A small designed binder against a GFA family protein

The target is a GFA family protein from Pseudomonadota, and the chain shown may be only one domain of it. The family takes its name from an enzyme linked to glutathione and formaldehyde.

Target sequence: MQRTARCHCGNLTVECRGEPVNVFMCHCEMCQRRTGTAFNLGAWFPQGDVKISGPRKSYQRSGELGAQWTFQFCPNCGTSVCWTLESVFPDQVGVAVGCFADPGFPAPTLSFYGARRHAWLTQPAATPSHLGTLGSELE

Which part of this surface does the binder face? Much of it is greasy: F24, L110 and F112 on the target's strands, with V88, F89, L134 and L138 on its loops. Polar groups lie among them, including N22, E64, Y113 and H130. A partner here needs both oily side chains and well-placed hydrogen bonds.

The starting binder has 89 residues.

Starting binder: MEEKPIILIIKKEDFEKVLKAPNNRLLSFKAKYIDENGKEKTAYVIIFKKDDKIYAFLPKGVLGELIPDEEDDEYIKFKVKILKNVHLQ

Backbone model:
Amino acid sequence: MQRTARCHCGNLTVECRGEPVNVFMCHCEMCQRRTGTAFNLGAWFPQGDVKISGPRKSYQRSGELGAQWTFQFCPNCGTSVCWTLESVFPDQVGVAVGCFADPGFPAPTLSFYGARRHAWLTQPAATPSHLGTLGSELE
Amino acid sequence: MEEKPIILIIKKEDFEKVLKAPNNRLLSFKAKYIDENGKEKTAYVIIFKKDDKIYAFLPKGVLGELIPDEEDDEYIKFKVKILKNVHLQ
Repeated sequence: MQRTARCHCGNLTVECRGEPVNVFMCHCEMCQRRTGTAFNLGAWFPQGDVKISGPRKSYQRSGELGAQWTFQFCPNCGTSVCWTLESVFPDQVGVAVGCFADPGFPAPTLSFYGARRHAWLTQPAATPSHLGTLGSELE
Repeated sequence: MEEKPIILIIKKEDFEKVLKAPNNRLLSFKAKYIDENGKEKTAYVIIFKKDDKIYAFLPKGVLGELIPDEEDDEYIKFKVKILKNVHLQ
């Protein structure tokens, strides 16, 4: 099975083979600022199952404890479509679930930074919701 | 003060879910966590397998390898080999 994520204008495409390994909700401040919405919803795939095509630019930022995020976005429309975090998820690519525009896409399997979640937003009942980063308490 | 290894105690039925899952699939479980001071608490940990090894994300941002130590009919105990500290933000 193959799915294709696209930026808003369609110039940047990300072809993904197979099912995502993990699907995360993340409510942290940086994810809210990056997406311009209430949370990030990302699907992670093995690097070998991902093919990125079209024009793109990178934005890198350092997180806590030496985390180095690299985000790929379309230079024409600005959509942030995919990213890597090699220090935590080596050889994997995260892809913005919204860029598939597919309501049948697999549901989130974990949720992070629940302490930053908008109060009106509820989680899927089967999705564990951690208050902070990996290994934090459940909310 | 005496330092002790970090210990993680998990239900065998939960550990079997990790073994059946694909590599790198993160699963969240309720577990008994014994810190380096011997203090016990219930924690929610994230466990995954990769390359025939078992790993966990633990409290305080710890990423560790789970080394089998003891087991009984219902539970399996692991010693934690600390690899590094990690953070998503």

In its modelled complex, the binder's L26, I46, F57 and L88 cover the greasy patches, while its N24, R25, S28, K84, H87 and Q89 make hydrogen bonds. No laboratory has tested any of this: the structures are computed, and each verdict comes from how favorably a structure prediction model rates the interface. Every new design alters the current lead, and replaces it only by ranking higher.

What happens if two strand residues of the binder change together, Y44H and G61D? The design ranks higher and becomes the current lead. Y44 rests against the target's L138, and H44 still does. G61 only grazes L134, whereas D61 settles against L65. The added side chain at 61 may help, but the two mutations come together, so neither can claim the credit.

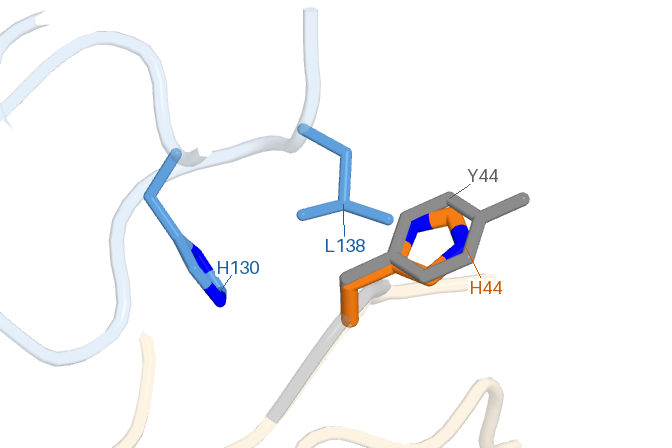
Y44H on the binder, near target residues H130 and L138, with the old side chain gray, the new one orange and the target blue. The close-ups each come from a single predicted structure, whose polar contacts are dashed; a bond that most other predictions lack is treated as absent in the text.

Next, can the neighbors on the binder's fourth strand be swapped, with F57M and L58V? This design ranks far lower, so the lead stays. F57 lies against the target's V88 and L134; M57 keeps only L134. V58, like L58, makes only slight contact. H87 of the binder also loses its hydrogen bond to Y113. A likely reason is that the flexible, non-aromatic methionine fills the space by V88 less well.

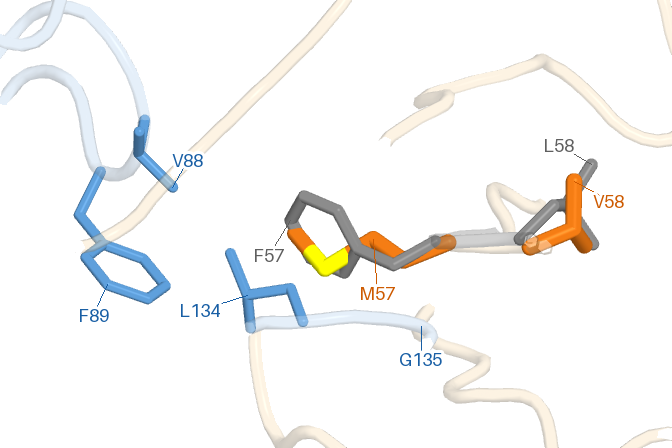
F57M and L58V on the binder, near target residues V88, F89, L134 and G135.

Would leucine serve better at 57, in a design that joins F57L with D61G? It also ranks far lower, and the lead is kept. L57 holds on to the target's L134 but loses V88, while G61 gives up the contact with L65. Both mutations remove side-chain bulk, which probably leaves the surface less well covered, though their shares can't be separated.

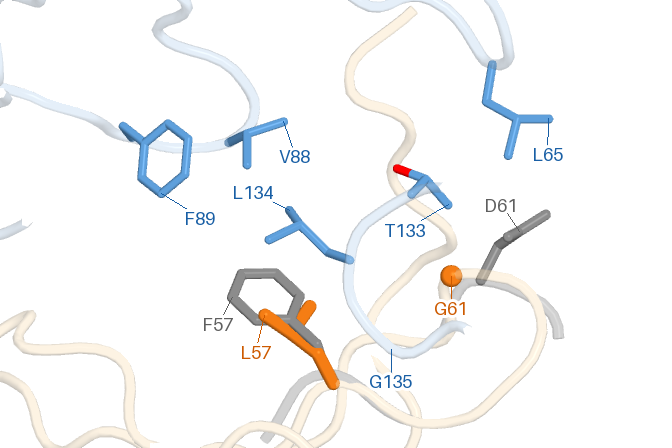
F57L and D61G on the binder, near target residues L65, V88, F89, T133, L134 and G135.

What of a still smaller residue at 57 and a charge in the loop near the binder's end, F57V with Q89K? The design ranks lower, and the lead is unchanged. V57 touches L134 but not V88. K89 keeps its contacts with the target's C28 and Y113 and adds a salt bridge to E29, a sensible pairing of opposite charges. That gain doesn't rescue the design, perhaps because valine is too small for its place.

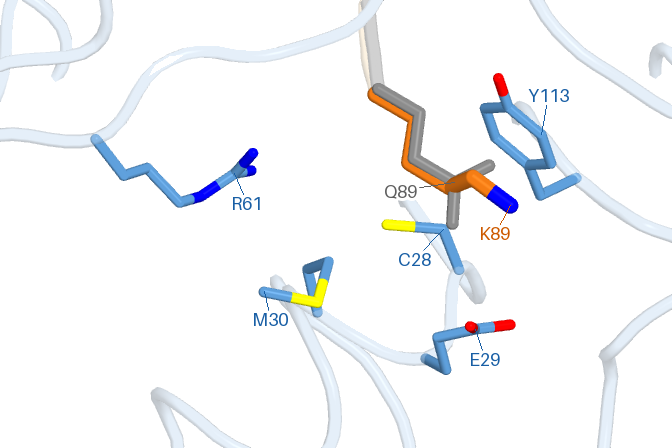
Q89K on the binder, near target residues C28, E29, M30, R61 and Y113.

How much does the binder need its side chains at two other strand positions, if L58G is paired with V62I? The design ranks level with the current lead and does not replace it. L58 and G58 both touch L134 and G135 only lightly, and neither V62 nor I62 has a lasting contact with the target. Residues that do so little at the interface can probably change at little cost.

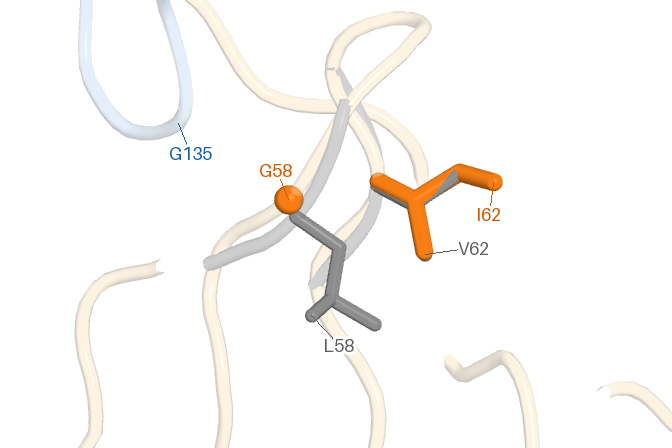
L58G and V62I on the binder, near target residue G135.

If smaller residues are poor at 57, is a larger aromatic better, as in F57W with L58N? No: the design ranks far lower, and the lead remains. W57 keeps both of F57's contacts, V88 and L134, and N58 makes only a light one with G135. The hydrogen bond from H87 to Y113 is lost. Tryptophan may be too bulky here, but the contacts don't really explain so large a drop.

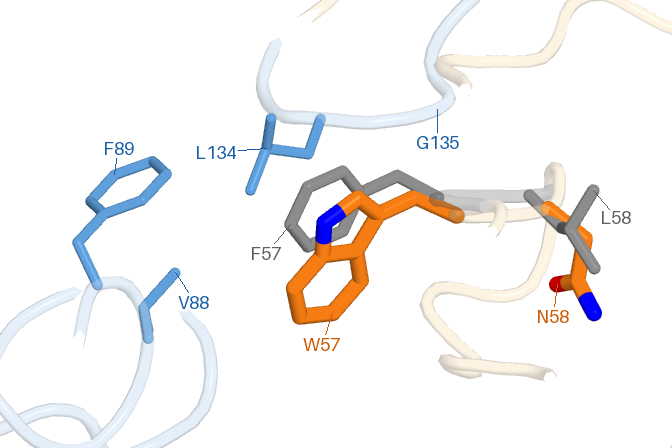
F57W and L58N on the binder, near target residues V88, F89, L134 and G135.

Can the binder's loop give up a positive charge, with R25L alongside L58I on the strand? This design ranks far lower, and the lead holds. The side chain of R25 hydrogen-bonds to the backbone of the target's V21 and lies against that residue; L25 just brushes V21 and N22. Leucine can't make a side-chain hydrogen bond, which is a probable part of the loss. The binder's H87 and L88 lose contacts too.

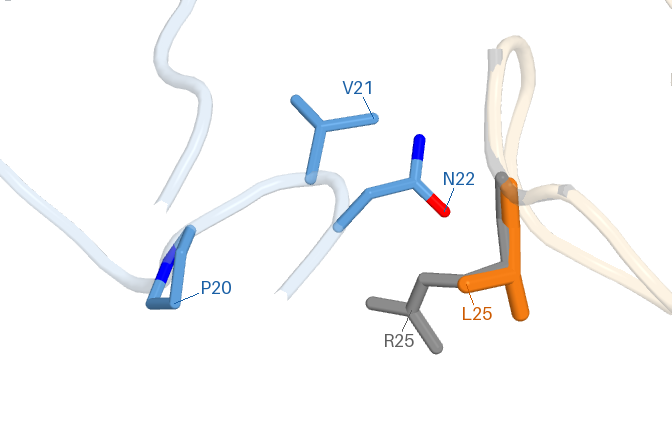
R25L on the binder, near target residues P20, V21 and N22.

Does it matter which greasy residue fills position 26, if L26I is tried with D61L? The design ranks far lower, and the lead stays in place. L26 lies among N22, F24, F89 and L110 of the target, and its backbone bonds to N22. With both mutations, the model gives no reliable placement for the binder, so there are no new contacts to interpret. Either mutation could be responsible.

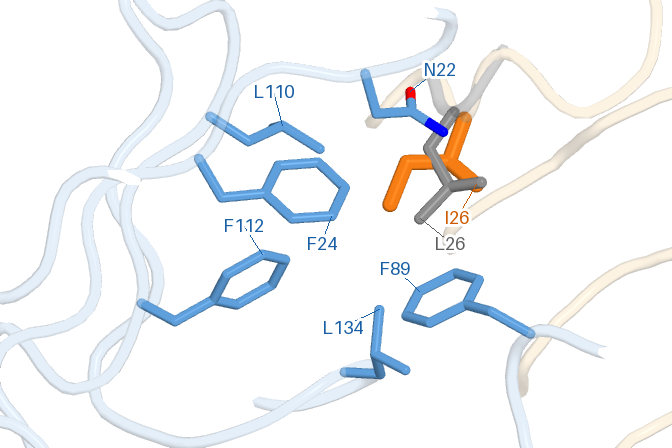
L26I on the binder, near target residues N22, F24, F89, L110, F112 and L134.

What if two loop leucines shrink at once, L26V and L88T? Again the design ranks far lower, and the lead is kept. V26 retains its backbone bond to N22 and touches F24 and L110, but no longer F89. T88 hydrogen-bonds to T133 while losing L88's contacts with F89, F112 and L134. A small polar side chain probably covers such an oily patch poorly, though V26 may share the blame.

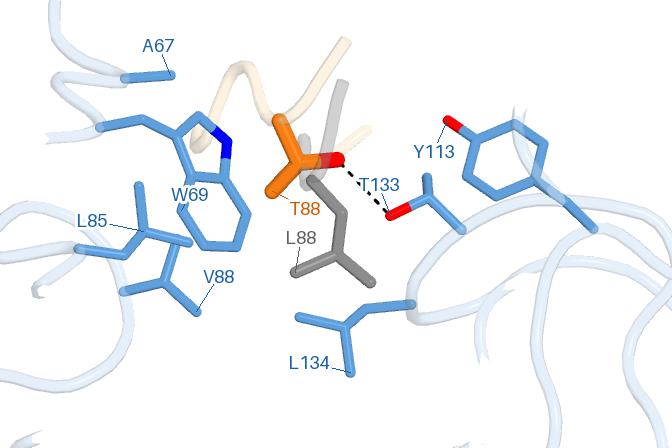
L88T on the binder, near target residues A67, W69, L85, V88, Y113, T133 and L134.

Is R25 easier to replace with something tiny, in a design with R25A and D61G? It ranks lower, and the lead does not change. A25 only skims the target's V21 and N22, and the arginine's hydrogen bond is gone, as it was with leucine. G61 loses the contact with L65. Alanine has no polar group to offer V21's backbone, a plausible cause, though D61G may contribute.

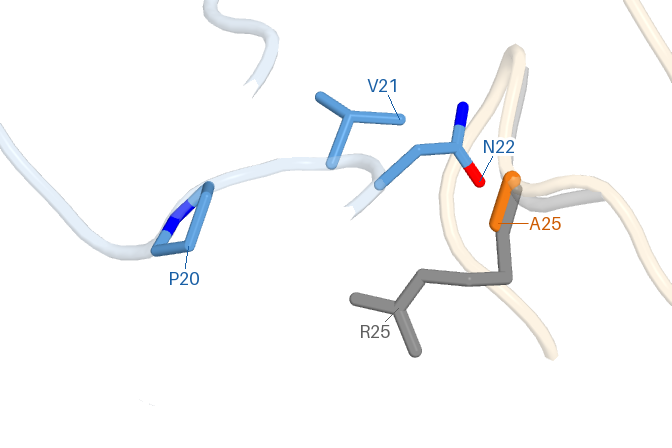
R25A on the binder, near target residues P20, V21 and N22.

Could a long, flexible side chain stand in at 26, with L26M joined by N85H on the last strand? This one ranks about even with the lead, which stays. M26 keeps the backbone bond to N22 and the contacts with N22 and F89, but gives up F24 and L110. H85 touches L65 as faintly as N85 did. Methionine, unlike isoleucine and valine, is not branched next to the backbone, which may be why it is tolerated.

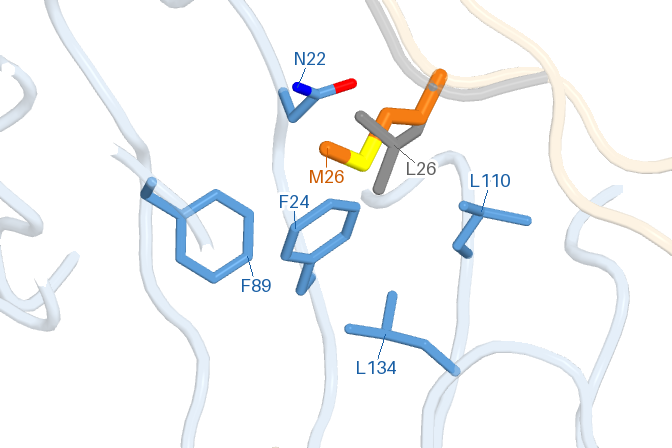
L26M on the binder, near target residues N22, F24, F89, L110 and L134.

What do two quiet strand positions contribute, if K41I is combined with L58N? The design ranks lower, so the lead is retained. K41 has only a faint contact with the target's E137, and I41 has none; N58 grazes G135. Losing a positive charge near a glutamate could cost something, but contacts this slight explain little.

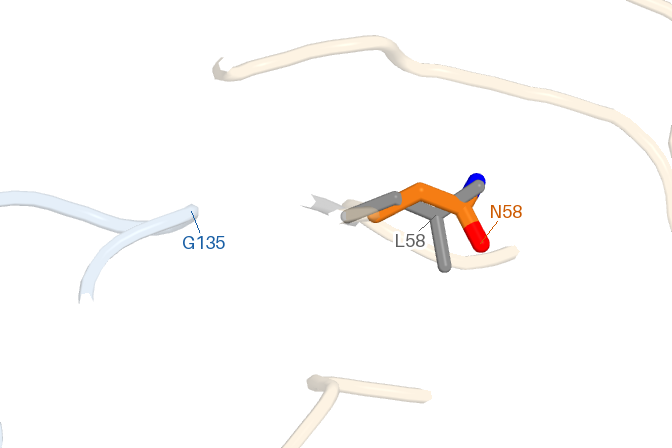
L58N on the binder, near target residue G135.

Does the loop need a side chain at 24, or would N24G do, here with N85K? The design ranks about the same, and the lead stands. N24 touches the target's Q92, a contact G24 lacks, yet the hydrogen bond to N22 survives. That bond comes from the binder's backbone, which glycine also has, so the tolerance makes sense. K85 meets L65 only slightly.

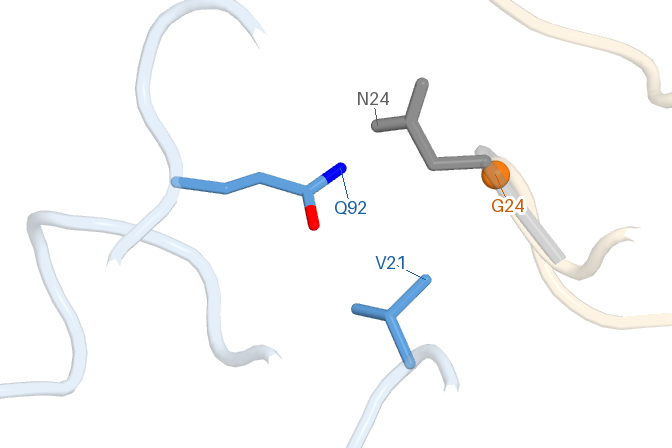
N24G on the binder, near target residues V21 and Q92.

Can a greasy contact near the binder's end turn polar, with V86Q accompanied by P59V? The design ranks lower, and the lead survives. V86 lies against the target's V88, while Q86 lightly meets L65 and S87 instead. L88 loses its backbone bond to W69, and H87 loses contact with E64 and its bond to Y113. Swapping an oily side chain for a polar one beside V88 is a likely cost, although P59V changed too.

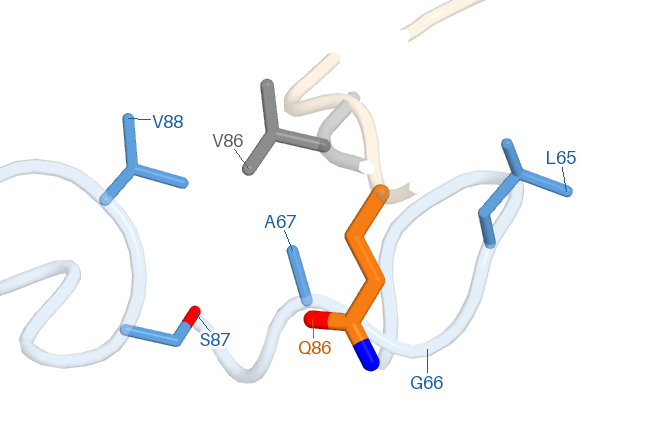
V86Q on the binder, near target residues L65, G66, A67, S87 and V88.

What follows from two loop mutations at opposite ends of the binder, P22R and H87S? The design ranks higher and is now the current lead. P22 had no steady contact; the side chain of R22 hydrogen-bonds to the backbone of the target's E19 and rests against V21. S87 gives up H87's contact with T133 but hydrogen-bonds to both E64 and Y113. The added polar contacts may well help, but the pair can't be divided.

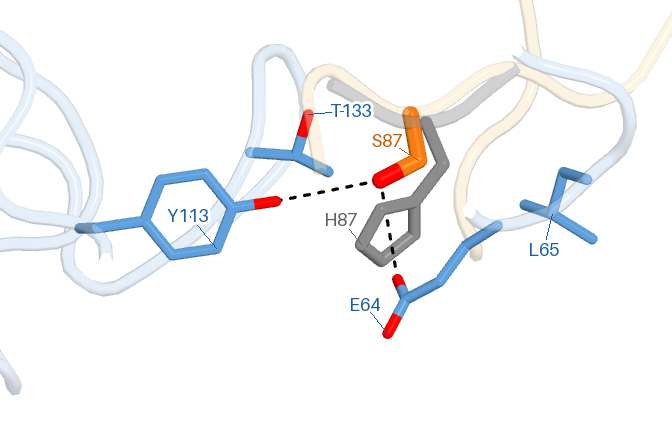
H87S on the binder, near target residues E64, L65, Y113 and T133.

Does N24G look any different on this new lead, now with D72S in another loop? It ranks level once more, and the lead is not replaced. G24 keeps the backbone bond to N22, and neither D72 nor S72 has a steady contact with the target. The side chain at 24 again seems to matter little.

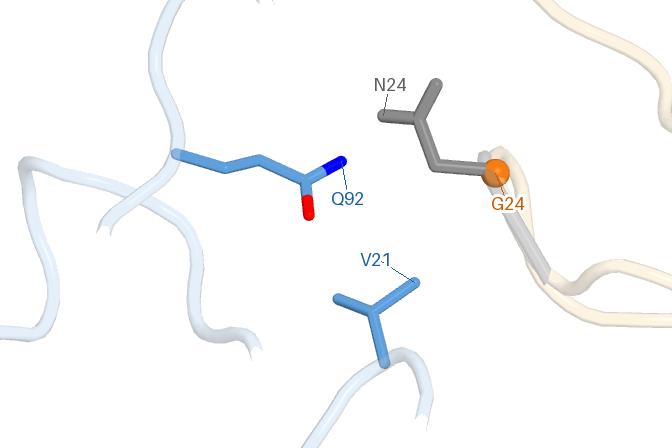
N24G on the binder, near target residues V21 and Q92.

The overall best is therefore the design carrying Y44H, G61D, P22R and H87S, which ranks higher than the starting binder.

Final binder: MEEKPIILIIKKEDFEKVLKARNNRLLSFKAKYIDENGKEKTAHVIIFKKDDKIYAFLPKDVLGELIPDEEDDEYIKFKVKILKNVSLQ

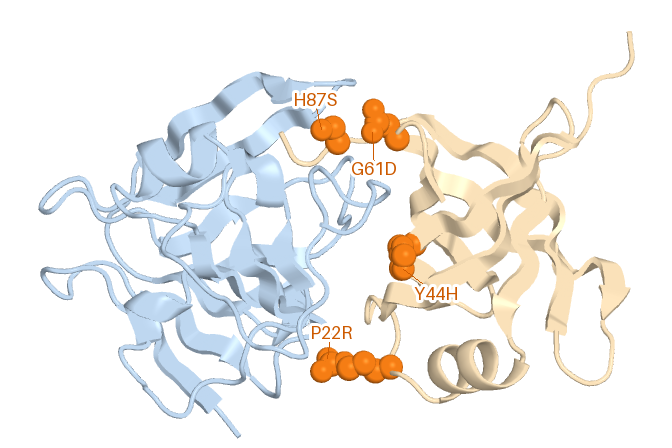
The whole final complex, with the target pale blue, the binder pale orange, and the side chains that differ from the start shown as orange spheres.

What, then, does this target want from a binder, as far as the predictions go? They favor phenylalanine at 57, against V88 and L134: methionine, leucine, valine and tryptophan all rank lower, though each came with a second mutation. At 26 they favor a long side chain without a branch next to the backbone, leucine or methionine, beside N22 and F89. Position 88 seems to want a greasy leucine against F89, F112 and L134, and 86 a greasy valine against V88, each judged from a single paired design.

Arginine suits 25, where its side chain bonds to V21's backbone; both leucine and alanine lose that bond and rank lower. Arginine at 22 and serine at 87 arrive together in a better design, as do histidine at 44 and aspartate at 61, so their separate worth is unknown. At 24 the backbone does the work, and glycine is accepted twice. Position 58 takes glycine without loss, while its other replacements came only in lower-ranking pairs.

What should be avoided? Mainly, shrinking or reshaping the side chains that cover the greasy patches, and removing the arginine at 25. An extra salt bridge, like the one from K89 to E29, is not expected to make up for a poorer fit elsewhere.